The binder covers the edge of a strand, the neighboring strand face and a flanking helix on a dynein light chain from Trichuris. It is an antibody Fv, made of heavy chain (HC) and light chain (LC) variable domains.

Target sequence: MPKEAFIKIVDMPENMRQRAVDLAKEALEKFEVEREMASYLKKGFEQTFGPTWHCIVGRQFSSYVTHENGSYIYFYLGKEAWLLFKSA

Starting design: VH: QVQLVQSGPEVKKPGASVKVSCKASGYTFDEYPISWVRQAPGQGLEWLGWIDQEVDDTNYAQKFQGRVTMTTDTSTSTASMELRSLRSDDTAVYYCARFGDYVPVSDSDDDNVGKRPWGQGTLVTVSS VL: DIQMTQSPVSLSASVGDRVTITCRASQSIYDILNWYQQKPGRAPKLLIYYASKLQTGGPSRFSGRGSETEFSLTISSLQPEDFATYYCQQLKTLQYTFGQGTKLEIK

Predicted starting complex, target first:
Amino acid sequence: MPKEAFIKIVDMPENMRQRAVDLAKEALEKFEVEREMASYLKKGFEQTFGPTWHCIVGRQFSSYVTHENGSYIYFYLGKEAWLLFKSA
Amino acid sequence: QVQLVQSGPEVKKPGASVKVSCKASGYTFDEYPISWVRQAPGQGLEWLGWIDQEVDDTNYAQKFQGRVTMTTDTSTSTASMELRSLRSDDTAVYYCARFGDYVPVSDSDDDNVGKRPWGQGTLVTVSS
Amino acid sequence: DIQMTQSPVSLSASVGDRVTITCRASQSIYDILNWYQQKPGRAPKLLIYYASKLQTGGPSRFSGRGSETEFSLTISSLQPEDFATYYCQQLKTLQYTFGQGTKLEIK
């Protein structure tokens, strides 16, 4: 299991960064399908911080999204790229 | 022990290229990107870029875009940096290092988590 | 690009002194800042990460604080081995940038 996330792009405070990384690790332990990992991270984040969050999990992708201030993280954990952001 | 060991010093003429290598040991090479940093004599540190070999991704400092190429060879746990079209102001010590913006998972027990080794440095001298 | 400005550029101090070095970012980097120590002829060594966290095995006399744009490194009681050059580095953006360095010399 991966031990550290490599943060590529972030606009997010420390407690939220830590929560995102820990949920992603849990998702990797529980699921093999990327869509289920994305769902797990989104729902876990919404339980802690409220709606509405969006999550994309994959091996390689580009994105361009509008997000609320302080509500965006793009990181690698294991062989997956994880995008998590809030948009109303 | 987590170590990064670099190739020996190089002397080059302007216009030439140089390739500096960095051999990693003591950890799983693919799990961590390698950054390259240089330091001109009497000057500060300057980041050149990183390579993330696990996901085949690179990121170069704007100043060096087009002149630098970073590669890895997983079978030998070696990262390499090639700087082309050398100028006299490229004279510097070149370092490889294992740093980046990392967040450890909360329950990690791996002794290698948080280690940020640097290579010993490679002097590249460019003189006309 | 985020510019990192260290202050002072150099200072002289005596063994046992308390020293504070500052680092200012041109825009917010949250707490995503490292401090390094470099002795002549040696590679830099990580001292502080995420602005305030002491690297494992680092001496407890080193502490960091700050967030957003203003950061400081404090050495509570200088030892002979602390005379070195200190660098801050931001890692918030893809273009990692170092401060210009602060040289700490024996008085």

Numbering is sequential along each chain. Binder residues are marked HC or LC, and unmarked residues belong to the target. Every structure and outcome here is a computed prediction, untested by experiment. Each candidate is compared with the working design, the best one so far.

## Candidate 1

Problem: What does HC V105R, in CDR-H3, do to binding?

Solution: It is predicted to weaken binding greatly. HC V105 forms a backbone hydrogen bond with K3 and rests against K3 and K25. The arginine variant has no reliable pose, so its contacts are unknown, but a positive charge between these lysines is plausibly repelled. The starting design stays.

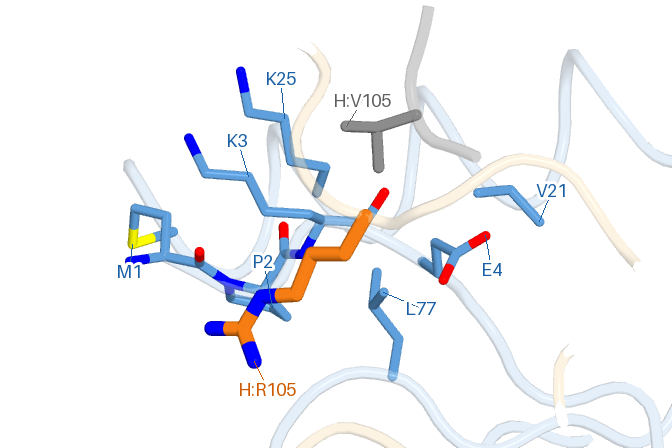
HC V105R, laid onto the earlier pose near K3 and K25, with the old side chain gray, the new one orange and target residues blue. Only one of the repeated predictions is pictured each time, with dashes for its possible hydrogen bonds; only those that persist from model to model count as bonds in the text.

## Candidate 2

Problem: How do HC Y32S in CDR-H1 and LC D31G in CDR-L1 fare together?

Solution: The pair gives a large predicted loss. HC Y32 hydrogen-bonds to E4, and LC D31 forms a salt bridge with R17, though it lies near the like-charged E14. Neither small replacement keeps a steady contact. The pose shifts, and LC Y30 no longer lies against M12 and P13. Either mutation could be responsible, and both are dropped.

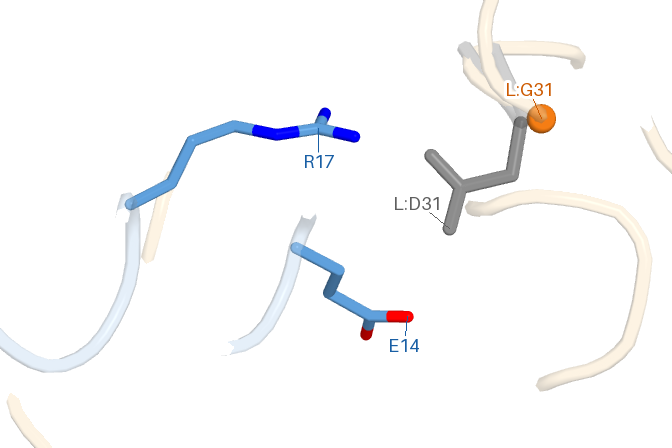
LC D31G with target E14 and R17.

## Candidate 3

Problem: What follows from LC Y96W in CDR-L3?

Solution: This candidate is predicted to bind much worse and is set aside. LC Y96 only grazes F6, and the tryptophan variant cannot be placed with confidence. The larger ring may crowd its neighbors, but the contacts do not establish a cause.

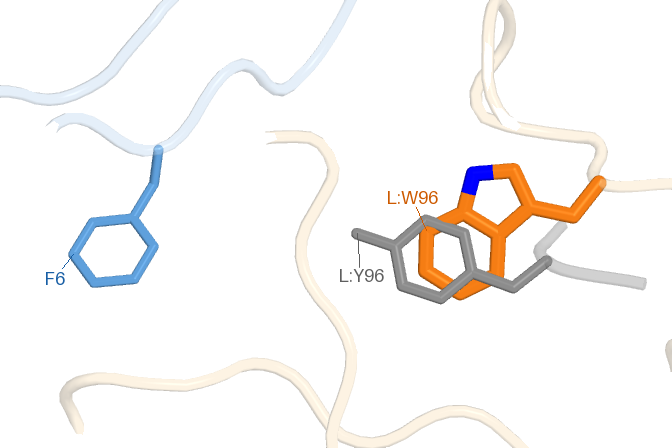
LC Y96W beside target F6.

## Candidate 4

Problem: How does HC V105W in CDR-H3 compare?

Solution: It is predicted to diminish binding and is not kept. Tryptophan still touches K3 and K25 and also reaches M1, P2, D22 and L77. However, the backbone hydrogen bond to K3 disappears, as does that from HC G114 to E4. Broader packing apparently fails to repay the disturbed backbone.

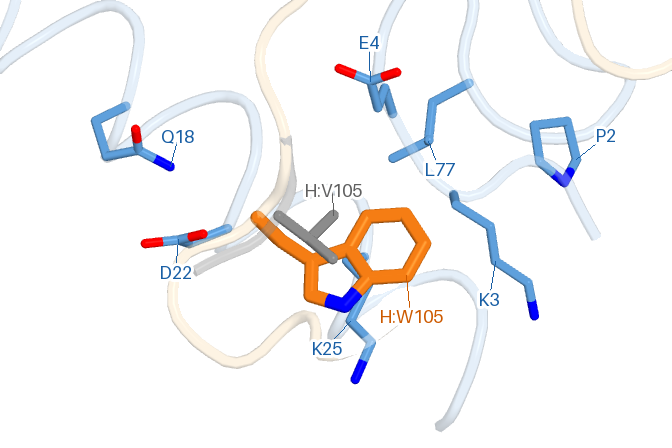
HC V105W among target K3, D22, K25 and L77.

## Candidate 5

Problem: What happens with HC E54Q in CDR-H2 and HC D109N in CDR-H3?

Solution: Together they are predicted to strengthen binding. HC Q54 lies against K79 just as the glutamate does, and HC position 109 has no steady contact either way. Both swap an acid for an amide, so reduced negative charge may help, but the contacts do not explain the result. Both join the working design.

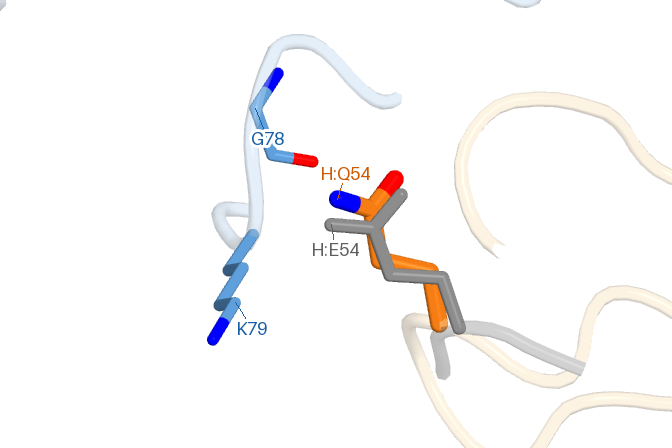
HC E54Q near target G78 and K79.

## Candidate 6

Problem: What is the effect of HC P33W in CDR-H1 with LC K92F in CDR-L3?

Solution: The result is a predicted loss, so neither is kept. HC W33 retains proline's contact with F6 and adds K8, while LC F92 meets V10 as the lysine does. Meanwhile HC W50 loses F6 and K8, and HC Q54 loses K79. The new tryptophan may displace the existing one, though its effect is not isolated.

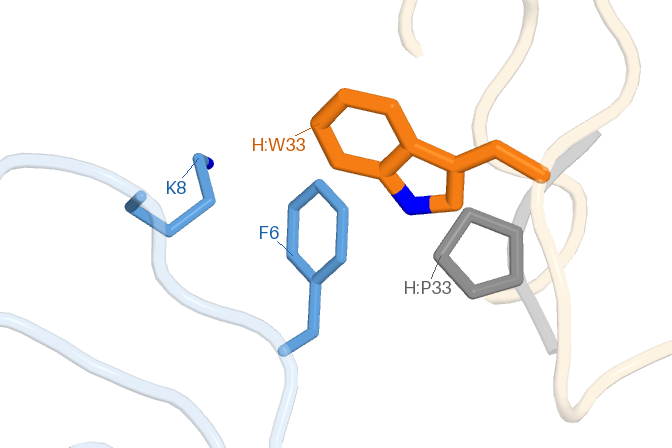
HC P33W with target F6 and K8.

## Candidate 7

Problem: Where do HC D57V in CDR-H2 and HC G114T in CDR-H3 lead?

Solution: They are predicted to diminish binding sharply. HC D57 forms a salt bridge with K8 and a hydrogen bond with Y76, which valine's side chain cannot do. HC D52 takes up K8 instead. Threonine loses glycine's faint contact with E4, and contacts with K79 and V10 also go. Losing the aspartate is a plausible cause, but the threonine may contribute. Both are discarded.

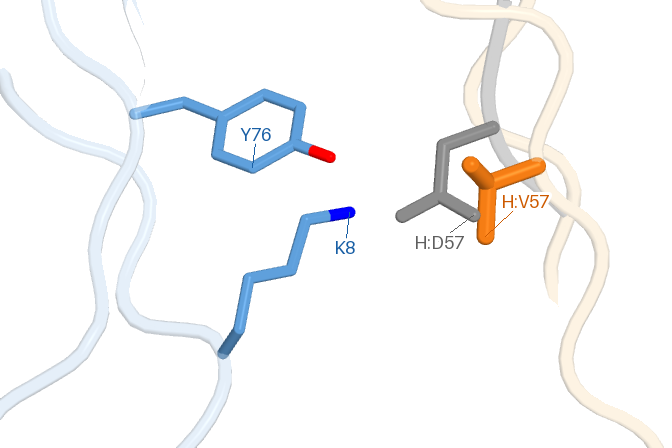
HC D57V near target K8 and Y76.

## Candidate 8

Problem: What does LC L94I do in CDR-L3?

Solution: Predicted binding is about the same. Leucine touches K8 and I9, whereas isoleucine touches only I9. A similarly sized hydrophobic group seems to serve about equally well. The working design retains leucine.

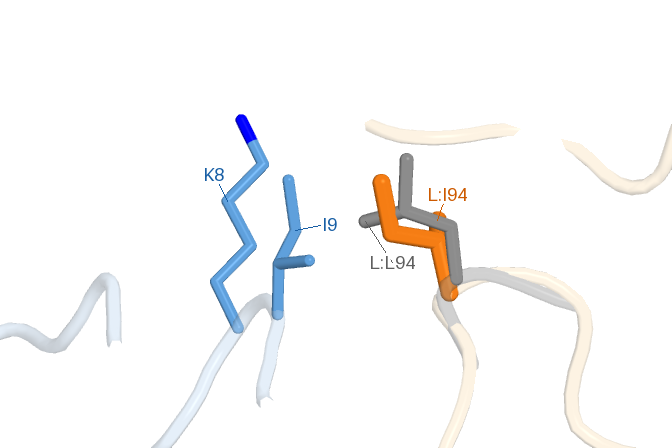
LC L94I beside target K8 and I9.

## Candidate 9

Problem: How does HC D101N in CDR-H3 affect binding?

Solution: It is predicted to boost binding greatly. Both residues lie against I7 and share a backbone hydrogen bond with it, so the contacts show no difference. A likely explanation is that a charge is costly to shield from water beside hydrophobic I7, and asparagine removes it while keeping nearly the same shape. HC N101 is carried forward.

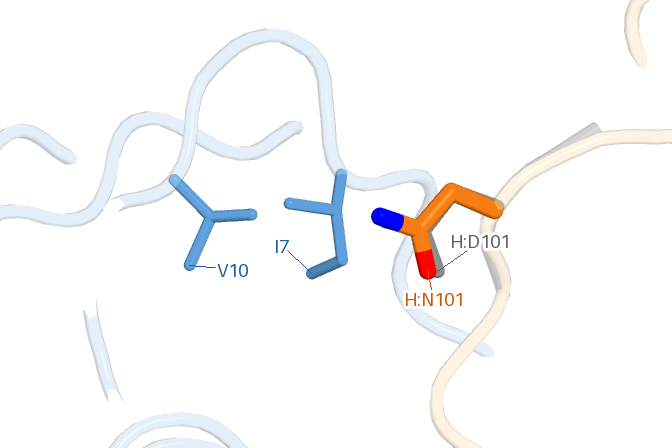
HC D101N with target I7 and V10.

## Candidate 10

Problem: What comes of HC V55T in CDR-H2 plus LC Y96H in CDR-L3?

Solution: The pair is predicted to bind worse and is dropped. HC V55 touches Y76 and K79, but threonine keeps only Y76, and nearby HC D57 loses its hold on that tyrosine. LC H96 gives up the slight contact with F6. A more polar group may suit the Y76 patch poorly, although either mutation could be the cause.

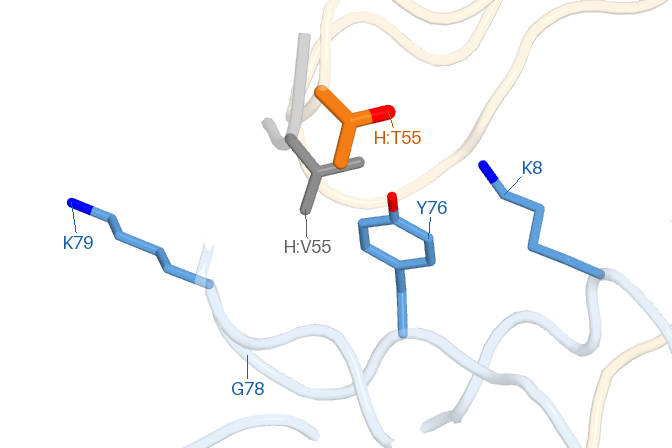
HC V55T near target Y76 and K79.

## Candidate 11

Problem: How do HC S106I in CDR-H3 and LC L94F in CDR-L3 perform?

Solution: A large predicted loss follows. HC S106 hydrogen-bonds to Q18 and D22 on the helix, while isoleucine merely rests against D22. LC F94 loses leucine's contact with I9 and only brushes K8. Leaving the polar helix residues without their partner is probably costly, but the two effects cannot be separated. Neither mutation stays.

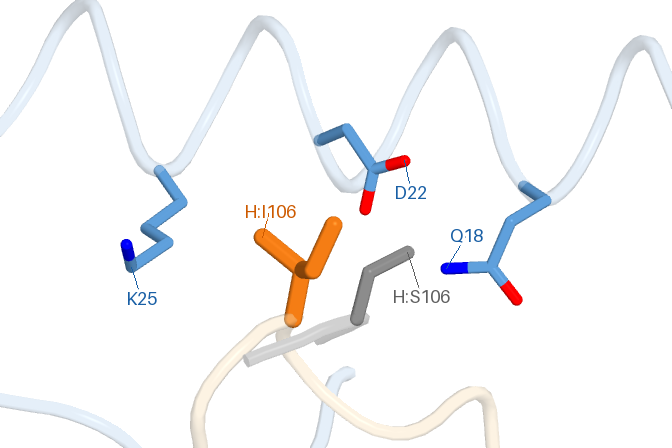
HC S106I beside target Q18, D22 and K25.

## Candidate 12

Problem: What results from HC D57N in CDR-H2 with HC N101R in CDR-H3?

Solution: This candidate is predicted to bind far worse. HC N57 loses aspartate's bonds to K8 and Y76. HC D52 again picks up K8, and HC W50 comes away from F6 and K8. HC R101 keeps asparagine's contacts and adds hydrogen bonds to the backbone of I7 and K8, yet returns a charge to the I7 site. Either change may outweigh the new bonds, and both are rejected.

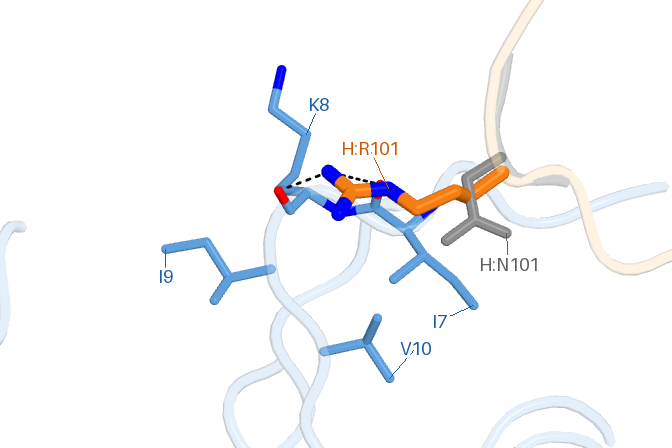
HC N101R along target I7, K8, I9 and V10.

## Candidate 13

Problem: What do HC D107R and HC V113I, both in CDR-H3, do together?

Solution: Predicted binding hardly changes. Arginine gives up aspartate's salt bridge with K25, while isoleucine touches K3 and E4 as valine does. LC D31 also ceases to sit close to the like-charged E14. The salt bridge may matter little, or the effects may cancel. The working design stands.

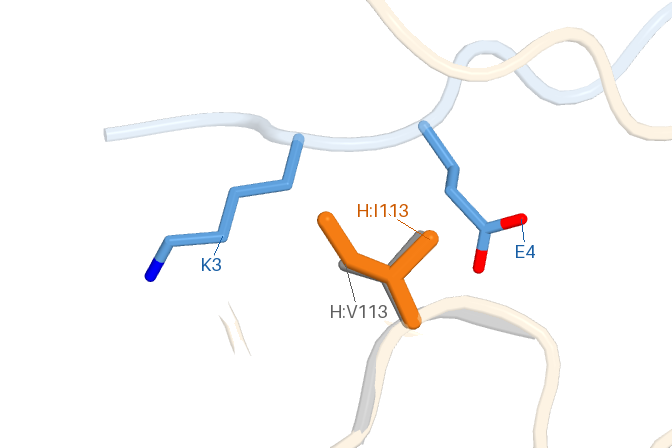
HC V113I with target K3 and E4.

## Candidate 14

Problem: How does LC I32T in CDR-L1 fare?

Solution: It is predicted to weaken binding substantially and is not adopted. Isoleucine lies against R17, whereas threonine only skims V10. LC Y30 loses its hydrogen bond to the M12 backbone, LC K92 loses V10, and LC L94 loses I9. New contacts from LC Y50 to R17 and HC G114 to E4 do not compensate. The larger, nonpolar isoleucine probably seats the surrounding LC loops.

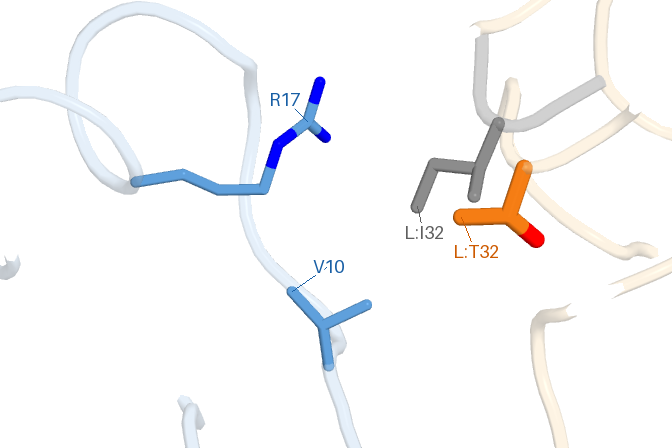
LC I32T near target V10 and R17.

## Candidate 15

Problem: What is the outcome of HC V105L with HC R116V, both in CDR-H3?

Solution: They give a predicted loss, and neither is retained. Leucine preserves valine's contacts with K3 and K25, including the backbone bond, and adds V21. HC V116 loses arginine's salt bridge with E4. That missing charge pair is the more visible explanation, but leucine is not tested alone.

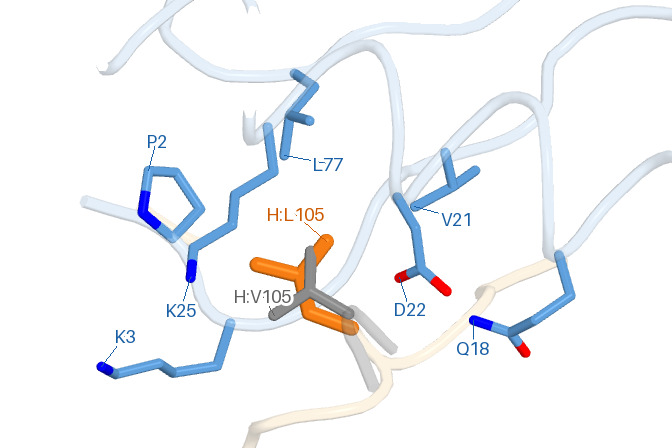
HC V105L among target K3, V21 and K25.

## Candidate 16

Problem: What does HC D52L do in CDR-H2?

Solution: Binding is predicted to stay about level. Aspartate sits at the fringe of F6 and Y76, and leucine makes firmer contact with Y76 alone. The site seems to tolerate a hydrophobic group, but the working design keeps aspartate.

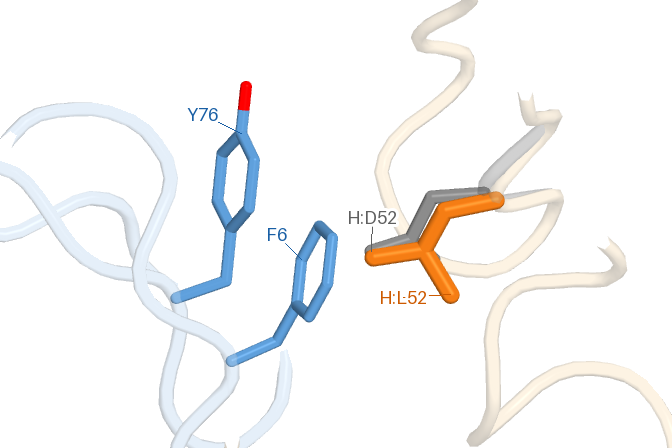
HC D52L with target F6 and Y76.

## Candidate 17

Problem: How does HC N101T in CDR-H3 compare?

Solution: Threonine is predicted to bind worse, so asparagine stays. Both touch I7 and keep the backbone hydrogen bond, leaving the difference unexplained by contacts. Since both are neutral, shape presumably matters as well as charge, and threonine's branch near the backbone may fit less well.

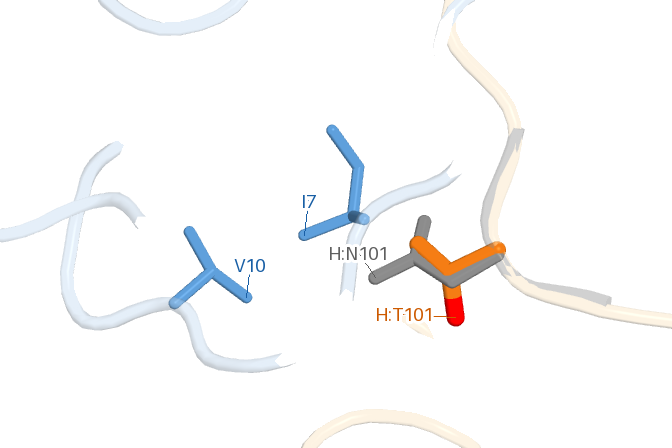
HC N101T beside target I7 and V10.

## Candidate 18

Problem: What happens with HC D52F in CDR-H2 and HC S108A in CDR-H3?

Solution: The pair brings a predicted gain and is kept. HC F52 lies against both F6 and Y76, which aspartate only grazes, and HC A108 settles against K3 more closely than serine. An aromatic ring may span this aromatic patch better than leucine does, though alanine could also account for the gain.

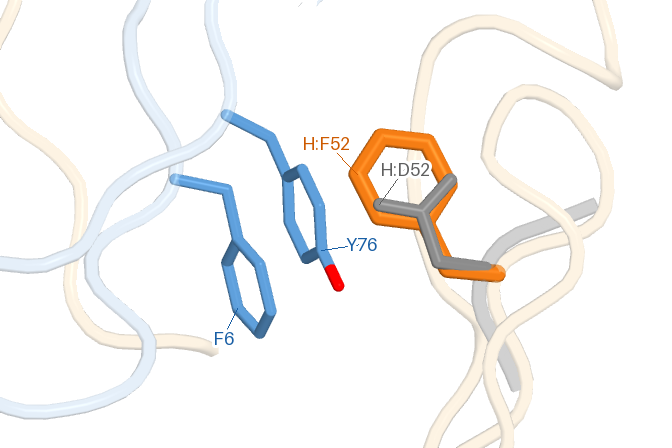
HC D52F with target F6 and Y76.

## What the target wants

Candidate 18 is the best design overall and is predicted to bind far better than the start, with a confidently modelled interface. It carries HC D52F, E54Q, D101N, S108A and D109N, with the LC unchanged.

Final design: VH: QVQLVQSGPEVKKPGASVKVSCKASGYTFDEYPISWVRQAPGQGLEWLGWIFQQVDDTNYAQKFQGRVTMTTDTSTSTASMELRSLRSDDTAVYYCARFGNYVPVSDANDDNVGKRPWGQGTLVTVSS VL: DIQMTQSPVSLSASVGDRVTITCRASQSIYDILNWYQQKPGRAPKLLIYYASKLQTGGPSRFSGRGSETEFSLTISSLQPEDFATYYCQQLKTLQYTFGQGTKLEIK

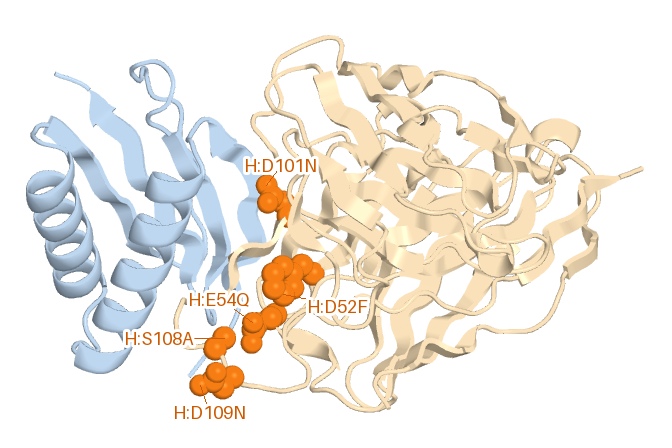
The whole final complex, with the target pale blue, the binder pale orange and side chains that differ from the start as orange spheres.

The predictions favor a CDR-H3 whose backbone pairs with K3, A5 and I7 through HC V105, V103 and N101. Neutral asparagine is the best residue tried at HC position 101, and compact valine suits HC position 105.

Nonpolar surfaces are favored around F6 and Y76, supplied by HC P33, W50, F52 and V55, and against R17, supplied by LC I32. The favored designs also keep complementary polar partners: HC D57 for K8 and Y76, HC Y32 and R116 for E4, HC S106 for Q18 and D22, and LC D31 for R17. Support for these polar positions comes from paired mutations and is less certain.

The predictions argue against a charge beside I7, arginine or tryptophan between K3 and K25, tryptophan at LC position 96 and threonine at LC position 32. They also disfavor extra bulk that comes at the expense of existing hydrogen bonds or packing.